# Designing a minibinder against a Pseudomonas quorum-sensing transcriptional activator

The target is the Pseudomonas transcriptional activator of quorum sensing autoinducer synthesis.

Target sequence: MSYHLRYALPITAPRMFSKNNYDLRWNENYQIHNFVESDPTLQHGFKSNEPMLWSEDTFKDHTLLYGEMKKFNLNYGWLQSSWYNSAAKGVVTLSRSTEAITLKELDAKEAKMSKLVRLTHACLSEIITLSPPYNPLEKLSTREVEVLKWVADGKTGEVNGKVLGVTERTVTHHTVNIMQKLNATNKTAAAVKAALLGII

Starting binder: MESKLKFLIKLIKSFGNKKFSKEEKKRLIKFIEEHIDEFTVDELLVLFALILDNFGERSSGSKESKEFGLELAEILFTKVAFRLIFQ

This is the structural model for those sequences.
């Protein structure tokens, strides 16, 4: 079984974390060939949270990858993703070599498999994103969240101040604090980051 | 007699509410590993949800407490995944 976390910040260089109980030689080959970028099961899981059964046909355009998968007893399997927010998506993969997963087996087990996916992502993504290099960001105050929402709607500091009953200078002060707390170089970057993290 | 599940639920909740020693962590892991095959998939999933509630983001635990929660979660994840795919 495996877990892959894709963390979409920074947007230009998403970060990947992977953990599995597979053979070390499989992990070395996976890394050397950069399969994380081409693996069709991960491409599916990061675009959709619908579960997927895979087989040899799934890998018809990825014969080197599937050749390695068979060598390490990963012939058949199932995956599903869970998305905590737009920044953190996790894919859980369950694999075996003995036989394909039938629709009857899936009907009996899939609800529990999906619960496992949700719990795994909730637990692992929180702990991983609280550790370096991800490091937790400072929390915004209620007022700072309100200011940033209006920034995200494209409102000027003057309009923001009028809506919130404060001066434009006070809005600017909040915006500077927001950028510092979110480690963002401008208010647009702060708004995008906050939206992806579900802060706003 | 109190079920092993009820005992383990109580024990995990107590770890989530207070600091614990390295020896206490080792004892909990050993107990889980010794008895893990006695639990159904549904019971293992209950324990997994409990780890999230007591050691996850909403807990006030330290970095060390959250790392311990990760260790417990990996044990449970591995066992549930094995049961679902191989049994």
């Amino acid at each position: 079984m495996s877990y892959h976390l894709r963390y979409a910040l920074p947007i230009t260089a998403p970060r990947m974390f992977s953990k599995n109980n597979y053979d070390l030689r499989w992990n070395e080959n996976y890394q050397i060939h950069n399969f994380v970028e081409s693996d069709p099961t991960l491409q599916h899981g990061f675009k959709s949270n619908e579960p997927m059964l895979w087989s040899e046909d799934t890998f018809k355009d990825h014969t080197l990858l599937y050749g390695e998968m068979k060598k390490f007893n990963l012939n058949y399997g199932w995956l599903q993703s869970s998305w905590y927010n737009s920044a953190a998506k996790g894919v859980v993969t369950l694999s075996r070599s003995t036989e394909a997963i039938t629709l009857k087996e899936l009907d009996a087990k899939e609800a529990k498999m999906s619960k496992l996916v949700r719990l795994t992502h909730a637990c692992l993504s929180e702990i991983i994103t609280l550790s370096p290099p991800y490091n937790p960001l400072e929390k915004l105050s209620t007022r700072e969240v309100e200011v940033l929402k209006w920034v995200a709607d494209g409102k000027t500091g003057e309009v923001n101040g009028k809506v919130l009953g404060v001066t434009e200078r006070t809005v600017t002060h909040h915006t500077v604090n927001i950028m510092q707390k979110l480690n963002a170089t401008n208010k647009t970057a702060a708004a995008v980051k906050a939206a992806l993290l579900g802060i706003i | 007699m109190e079920s092993k599940l009820k005992f383990l639920i109580k024990l995990i909740k107590s770890f989530g509410n207070k600091k614990f020693s390295k020896e206490e962590k080792k004892r909990l892991i050993k107990f889980i590993e010794e008895h893990i095959d006695e639990f159904t998939v549904d019971e293992l999933l209950v324990l997994f949800a409990l780890i999230l509630d007591n050691f996850g983001e909403r807990s006030s635990g330290s970095k060390e407490s959250k790392e311990f929660g990760l260790e417990l979660a990996e044990i449970l994840f591995t066992k549930v995944a094995f049961r679902l795919i191989f049994q």

All structures and binding effects here are computed predictions, and none come from measurements.

## Helix 3 and the target's Leu119

The first mutant is A49L, in the binder's helix 3, where Ala49 rests against the target's Leu119. With this change, the binder is predicted to hold the target less firmly, so the starting design remains the template. Leu49 only grazes Leu119, although the binder's Leu45 picks up that contact. A branched side chain may fit this spot awkwardly.

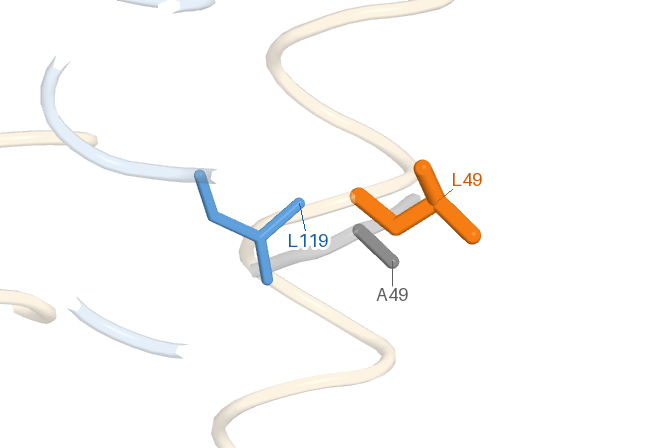
A49L beside the target's Leu119, with the old side chain in gray, the new one in orange and target residues in blue. Only one of the repeated predictions is pictured each time, with dashes for its possible hydrogen bonds; the text goes by what most predictions agree on, which may be fewer bonds.

A49Q replaces the same alanine, again next to the target's Leu119. The predicted verdict is improved binding, and this mutant becomes the template. Gln49 keeps the packing against Leu119, so size alone cannot explain the leucine result. Glutamine's flexible stem can probably lie along Leu119 while its polar tip stays exposed.

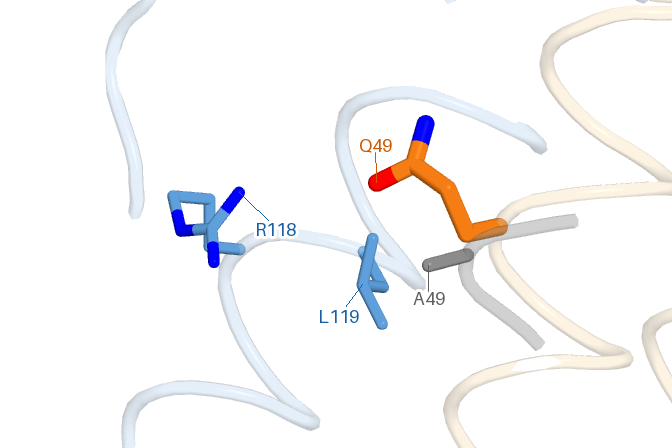
A49Q with the target's Arg118 and Leu119.

Next, F48I is paired with F77H in helix 4. The binder's Phe48 covers the target's Leu116, Leu119, Thr120 and Cys123, while its Phe77 touches Met1, Ser2, Val92, Leu116 and Thr120. The double change is neutral for predicted binding and is not kept. Ile48 retains only Leu119, and His77 shifts to Thr120, Cys123 and Leu124. The histidine may partly cover what the isoleucine vacates.

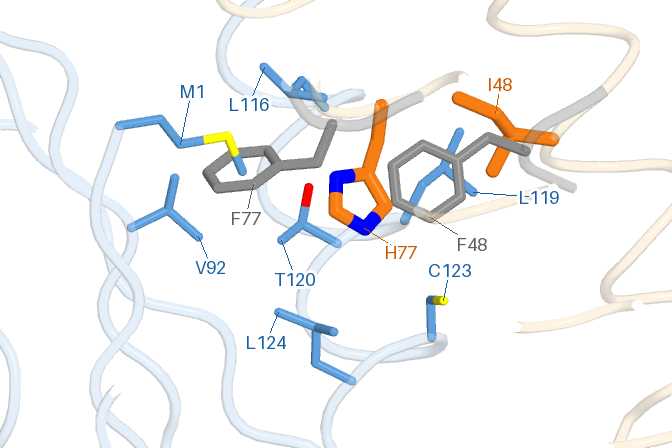
F48I and F77H among target residues including Leu116, Leu119, Thr120 and Cys123.

## Along helix 4 and the neighboring helix

One mutant combines I51L, E57R and L84Y. The binder's Ile51 sits on the target's Cys123, and its loop residue Glu57 brushes Glu126. Its Leu84, in helix 4, lies against the target's Lys112, Met113 and Leu116 and makes a backbone hydrogen bond to Lys109.

Per the model, the combination probably lowers affinity sharply, and it is dropped. Leu51 hardly reaches Cys123, Arg57 finds no lasting partner, and Tyr84 only skims Lys109. The binder's Gln49 also loses the target's Leu119. Losing the Leu84 packing is a plausible cause, but these changes are not tested separately.

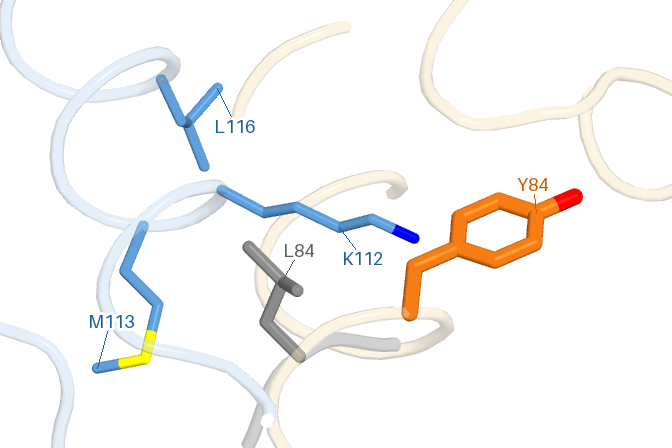
L84Y with the target's Lys112, Met113 and Leu116.

I85Y alters a helix 4 residue that touches the target's Leu94, Arg96 and Ile101, with a backbone hydrogen bond to Arg96. This variant behaves as a compromised binder in the prediction and is set aside. Tyr85 keeps those contacts and adds the target's Gly77 and Ser95, but the binder's Leu45 comes off Leu116. The rigid ring may win its extra contacts by disturbing the fit elsewhere.

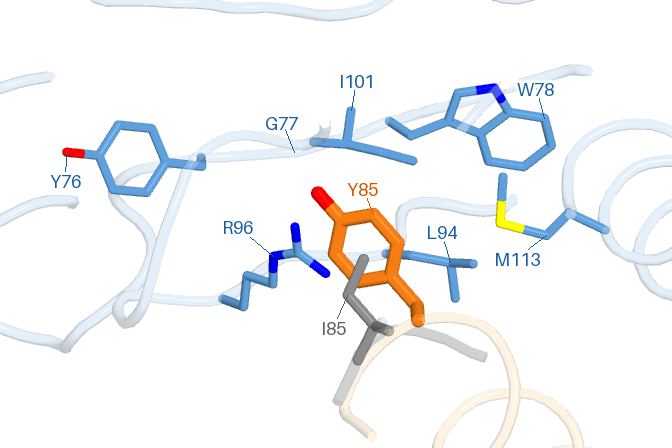
I85Y near target residues including Gly77, Leu94, Arg96 and Ile101.

K63D reverses the charge of a helix 4 lysine that has no persistent contact with the target. With it, the binder is expected to hold the target just as firmly, and the template stays. Asp63 makes no lasting contact either, which likely explains the indifference.

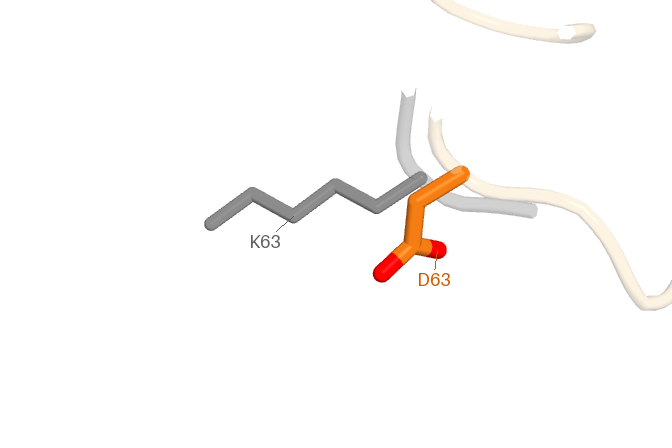
K63D, with no target residue close enough to show.

F48M comes together with T78Y. The binder's Phe48 lies across the target's Leu116, Leu119, Thr120 and Cys123, and its Thr78 touches Met1. The computed verdict is improved binding, and both changes enter the template.

Met48 gives up Cys123 but keeps the rest. Tyr78 reaches the target's Asn20 and Asn21 and hydrogen bonds to the Asn20 backbone. The binder's Ile85 and Phe86 settle onto the target's Met1, while its Glu74 loses a salt bridge to Lys19. Either the pliable methionine or the longer reach at position 78 could account for the gain.

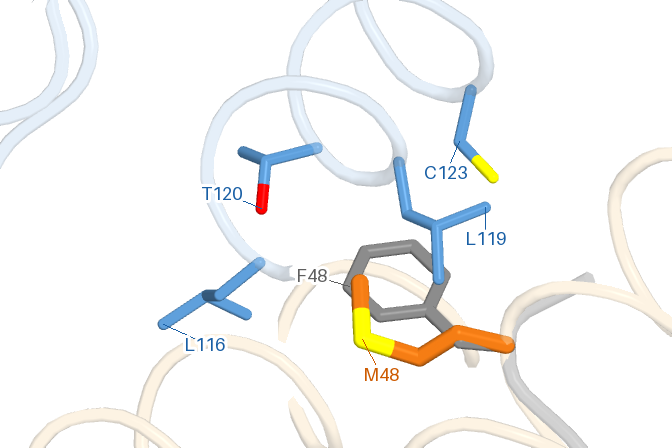
F48M against the target's Leu116, Leu119, Thr120 and Cys123.

The next mutant carries V41A and A81I. In helix 3, Val41 has only a glancing contact with the target's Lys112, and in helix 4, Ala81 sits against the target's Met1. The pair severely hurts predicted binding and is discarded. The model cannot place the binder with any confidence, so there are no new contacts to interpret. Crowding by the branched Ile81 is one possibility, though V41A may contribute.

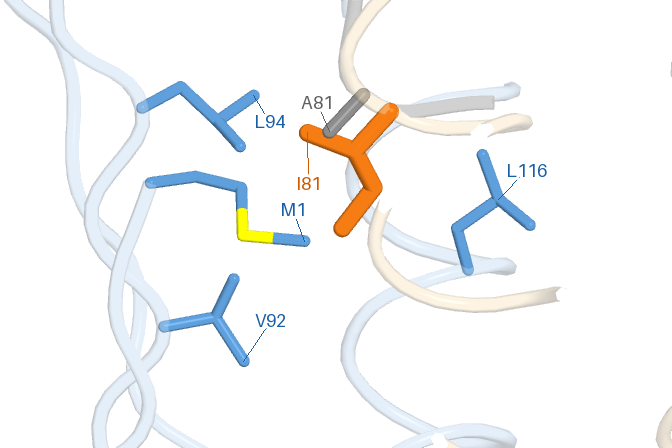
A81I with the target's Met1, Val92, Leu94 and Leu116.

I85M and F86Y change the end of helix 4. The binder's Ile85 touches the target's Met1, Leu94, Arg96 and Ile101, and its Phe86 touches Met1 and Arg96. Per the model, they probably do not alter affinity, and neither is kept. The old contacts survive, including the backbone hydrogen bond to Arg96, while Met85 adds Ser95 and Tyr86 adds Thr98. Flexible methionine seems to adapt at position 85 more easily than tyrosine does.

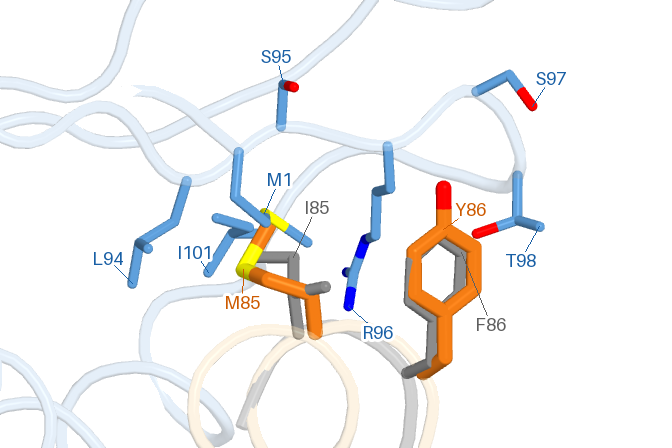
I85M and F86Y beside target residues including Met1, Leu94, Arg96 and Thr98.

## The side facing Arg118 and Glu126

I9K, L52E and L70V arrive together. The binder's Ile9, in helix 1, has no regular target contact. Its Leu52 in helix 3 rests on the target's Ala122 and Cys123, and its Leu70 in helix 4 on Leu124 and Ile127. This variant is modelled as an improved binder and becomes the template.

Glu52 keeps Ala122 and forms a salt bridge with the target's Arg118. Val70 retains Leu124, and Lys9 stays out of the interface. The binder's Glu74 regains its bridge to Lys19, and its Glu57 leaves the like-charged Glu126, giving up a backbone hydrogen bond. Better charge pairing is a reasonable explanation, although no single change can take the credit.

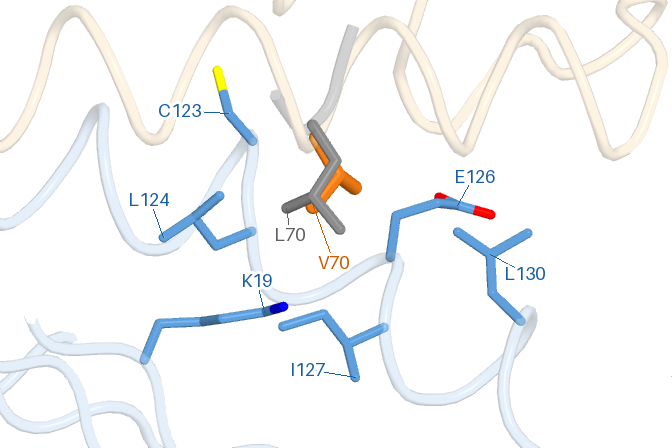
L70V with target residues including Leu124, Ile127 and Leu130.

E57M replaces the binder's loop glutamate, which hydrogen bonds to the target's Tyr84. With methionine there, the binder is predicted to hold the target just as firmly, so Glu57 stays. Met57 instead lies against the target's Glu126 and makes a backbone hydrogen bond with it, apparently an even trade.

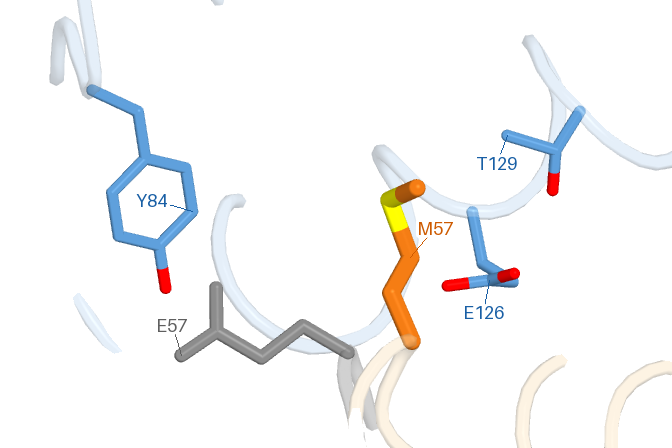
E57M near the target's Tyr84, Glu126 and Thr129.

## The patch around the target's Met1

E57T is combined with F77N. The binder's Glu57 has its hydrogen bond to the target's Tyr84, and its Phe77 spans Met1, Ser2, Val92, Leu116 and Thr120. The modelled verdict is unchanged binding, and the template stands. Thr57 just brushes Glu126, and Asn77 keeps only Met1. Small gains elsewhere come with other losses, so the contacts do not explain why removing the ring costs so little.

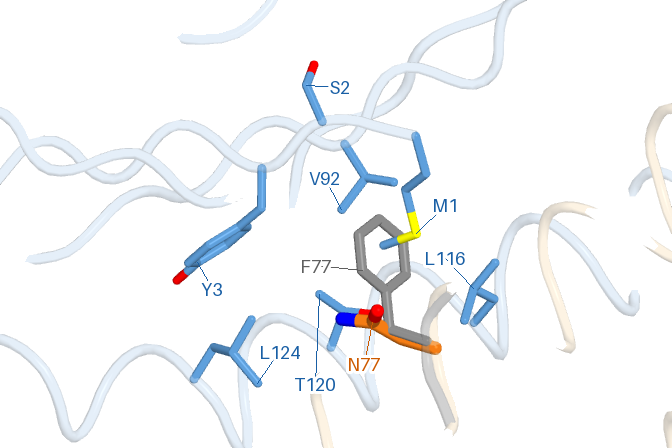
F77N among target residues including Met1, Val92, Leu116 and Thr120.

A81L, on its own, enlarges the binder alanine that meets the target's Met1. The change hurts predicted binding badly and is rejected. Leu81 reaches the target's Leu94 and Leu116 as well as Met1, but the binder's Met48 loses Thr120, its Ile85 loses Ile101 and its Phe86 loses Met1. The extra bulk probably wedges the two surfaces out of alignment, which would also fit the earlier mutant containing A81I.

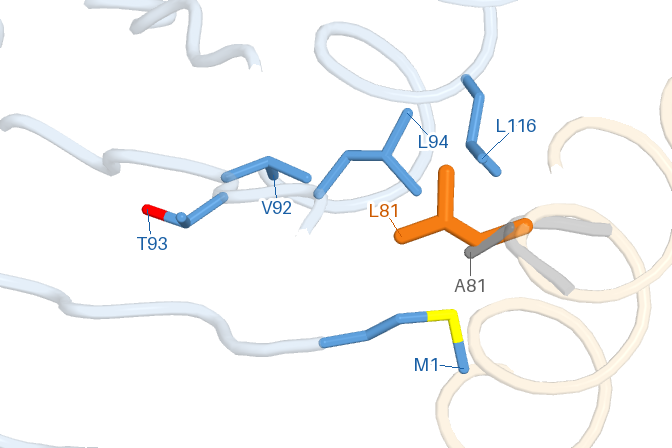
A81L with target residues including Met1, Val92, Leu94 and Leu116.

Y78L removes the binder tyrosine that lies on the target's Asn20 and Asn21 and hydrogen bonds to the Asn20 backbone. Per the model, it probably leaves affinity where it is, and Tyr78 is retained. Leu78 touches only Asn21, while the binder's Phe77 gains Tyr3 and its Phe82 gains Met1. The hydrogen bond therefore looks dispensable when another sizable side chain takes the position.

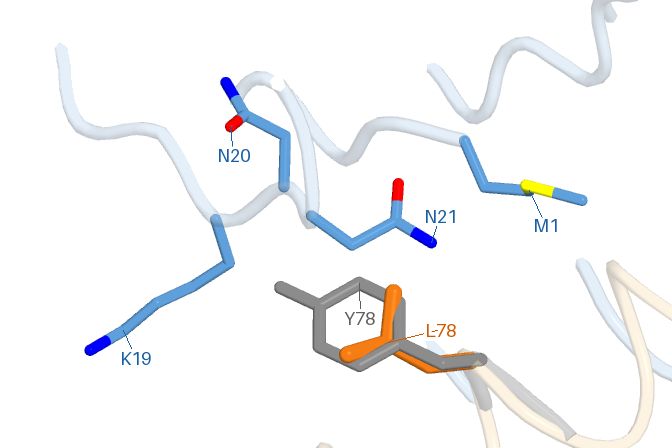
Y78L beside the target's Met1, Lys19, Asn20 and Asn21.

## The rim, from Leu130 to Met1

K63R, E67D and F86L are all conservative changes in helix 4. In the current template, Lys63 and Glu67 both touch the target's Leu130, and Phe86 touches Met1 and Arg96. This variant is computed to be equivalent to the template and is not carried forward. Each new residue keeps its predecessor's partners, and Arg63 adds a hydrogen bond to the Leu130 backbone. Similar chemistry seems to be enough at these positions.

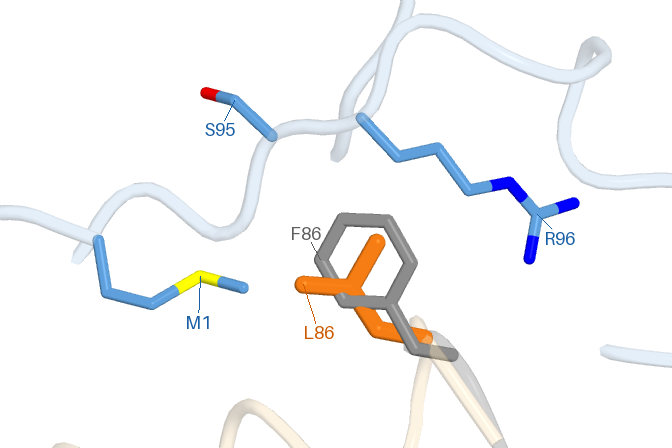
F86L with the target's Met1, Ser95 and Arg96.

Another mutant joins E52Q, K63L and Y78A. The binder's Glu52 pairs with the target's Arg118 and touches Ala122, its Lys63 meets Leu130, and its Tyr78 engages Asn20 and Asn21. With these changes, the binder is expected to hold the target less firmly, so they are left out.

Gln52 keeps Ala122 but loses the salt bridge, Leu63 stays on Leu130, and Ala78 only grazes Met1. The missing charge, the missing bulk at position 78, or both could be responsible. Each undoes part of an earlier predicted improvement.

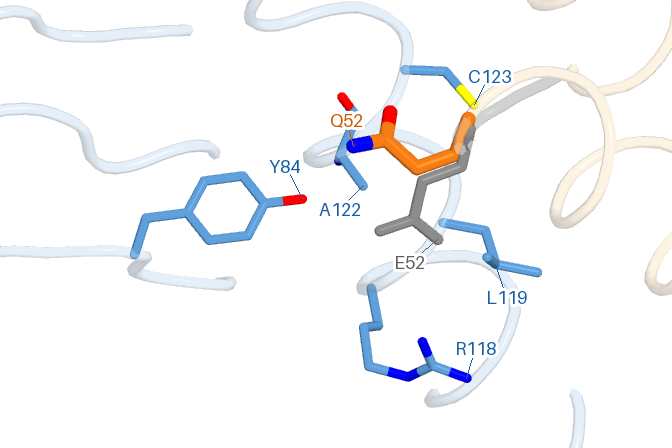
E52Q near target residues including Arg118 and Ala122.

K66R, E67K and F77A also fall in helix 4. The binder's Lys66 forms a salt bridge with the target's Glu126 and, like Glu67, touches Leu130. Its Phe77 covers the target's Met1, Ser2, Val92, Leu116 and Thr120. The predicted verdict is unchanged binding, and the template is kept.

Arg66 preserves the bridge and adds a hydrogen bond to Thr129, Lys67 stays on Leu130, and Ala77 keeps only Met1. The binder's Phe55 gains the target's Cys123 and Glu126. These additions may offset the lost ring, or Phe77 may matter less than its broad footprint suggests.

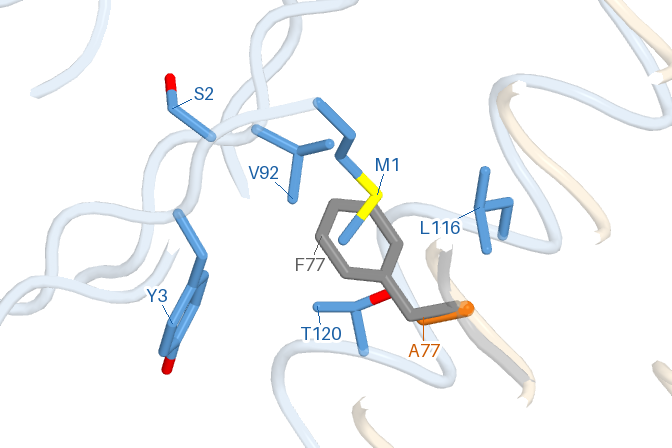
F77A among target residues including Met1, Val92, Leu116 and Thr120.

F82W enlarges a helix 4 residue that hardly reaches the target's Met1. The change is neutral for computed binding and is not adopted. Trp82 makes the same marginal contact, so its extra surface probably goes unused.

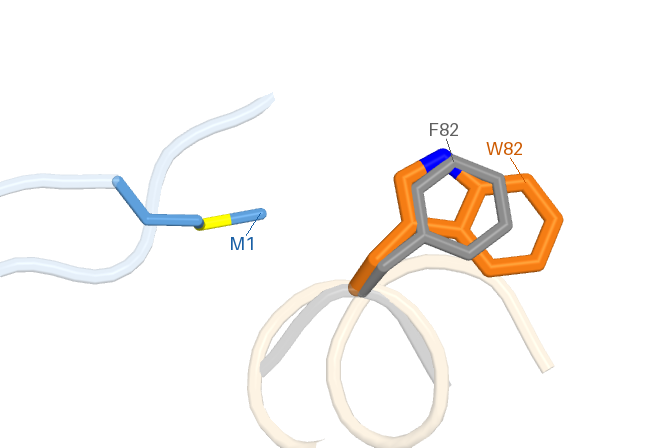
F82W beside the target's Met1.

## What this target wants from a binder

The best design carries I9K, F48M, A49Q, L52E, L70V and T78Y. It is predicted to bind far better than the starting design, with a confidently modelled interface.

Final binder: MESKLKFLKKLIKSFGNKKFSKEEKKRLIKFIEEHIDEFTVDELLVLMQLIEDNFGERSSGSKESKEFGVELAEILFYKVAFRLIFQ

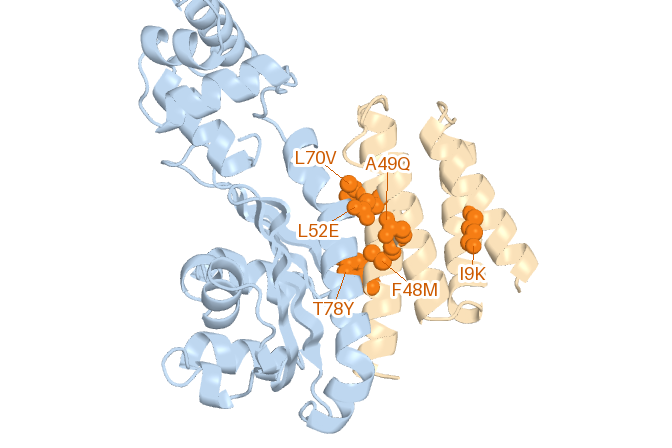
The final complex, with the target in pale blue, the binder in pale orange and side chains that differ from the start as orange spheres.

The predictions favor nonpolar packing along the target helix running from Lys112 to Cys123, supplied by the binder's Leu45, Met48, Ile51, Ala73, Val80 and Leu84. Near the target's Met1 and Leu94, they favor a small residue at binder position 81 and an aliphatic one, isoleucine or methionine, at 85.

Around that core, the favored design uses polar partners. The binder's Gln49 lies on the target's Leu119 and, in the final model, hydrogen bonds to Arg118. The binder's Asp42, Glu52 and Glu74 pair with the target's Lys112, Arg118 and Lys19, and its Lys66 pairs with Glu126. Position 78 appears to suit a large side chain reaching Asn21, either tyrosine or leucine.

Binder positions 63, 67, 82 and 86 tolerate substitution, and 57 accepts methionine or threonine. Position 77 also looks permissive, though it is only ever changed alongside other residues.

The predictions argue against bulk at 81, leucine at 49 and tyrosine at 85, and, less certainly, against tyrosine at 84. Extra contacts at one position do not improve predicted binding here when they come at the expense of the surrounding fit.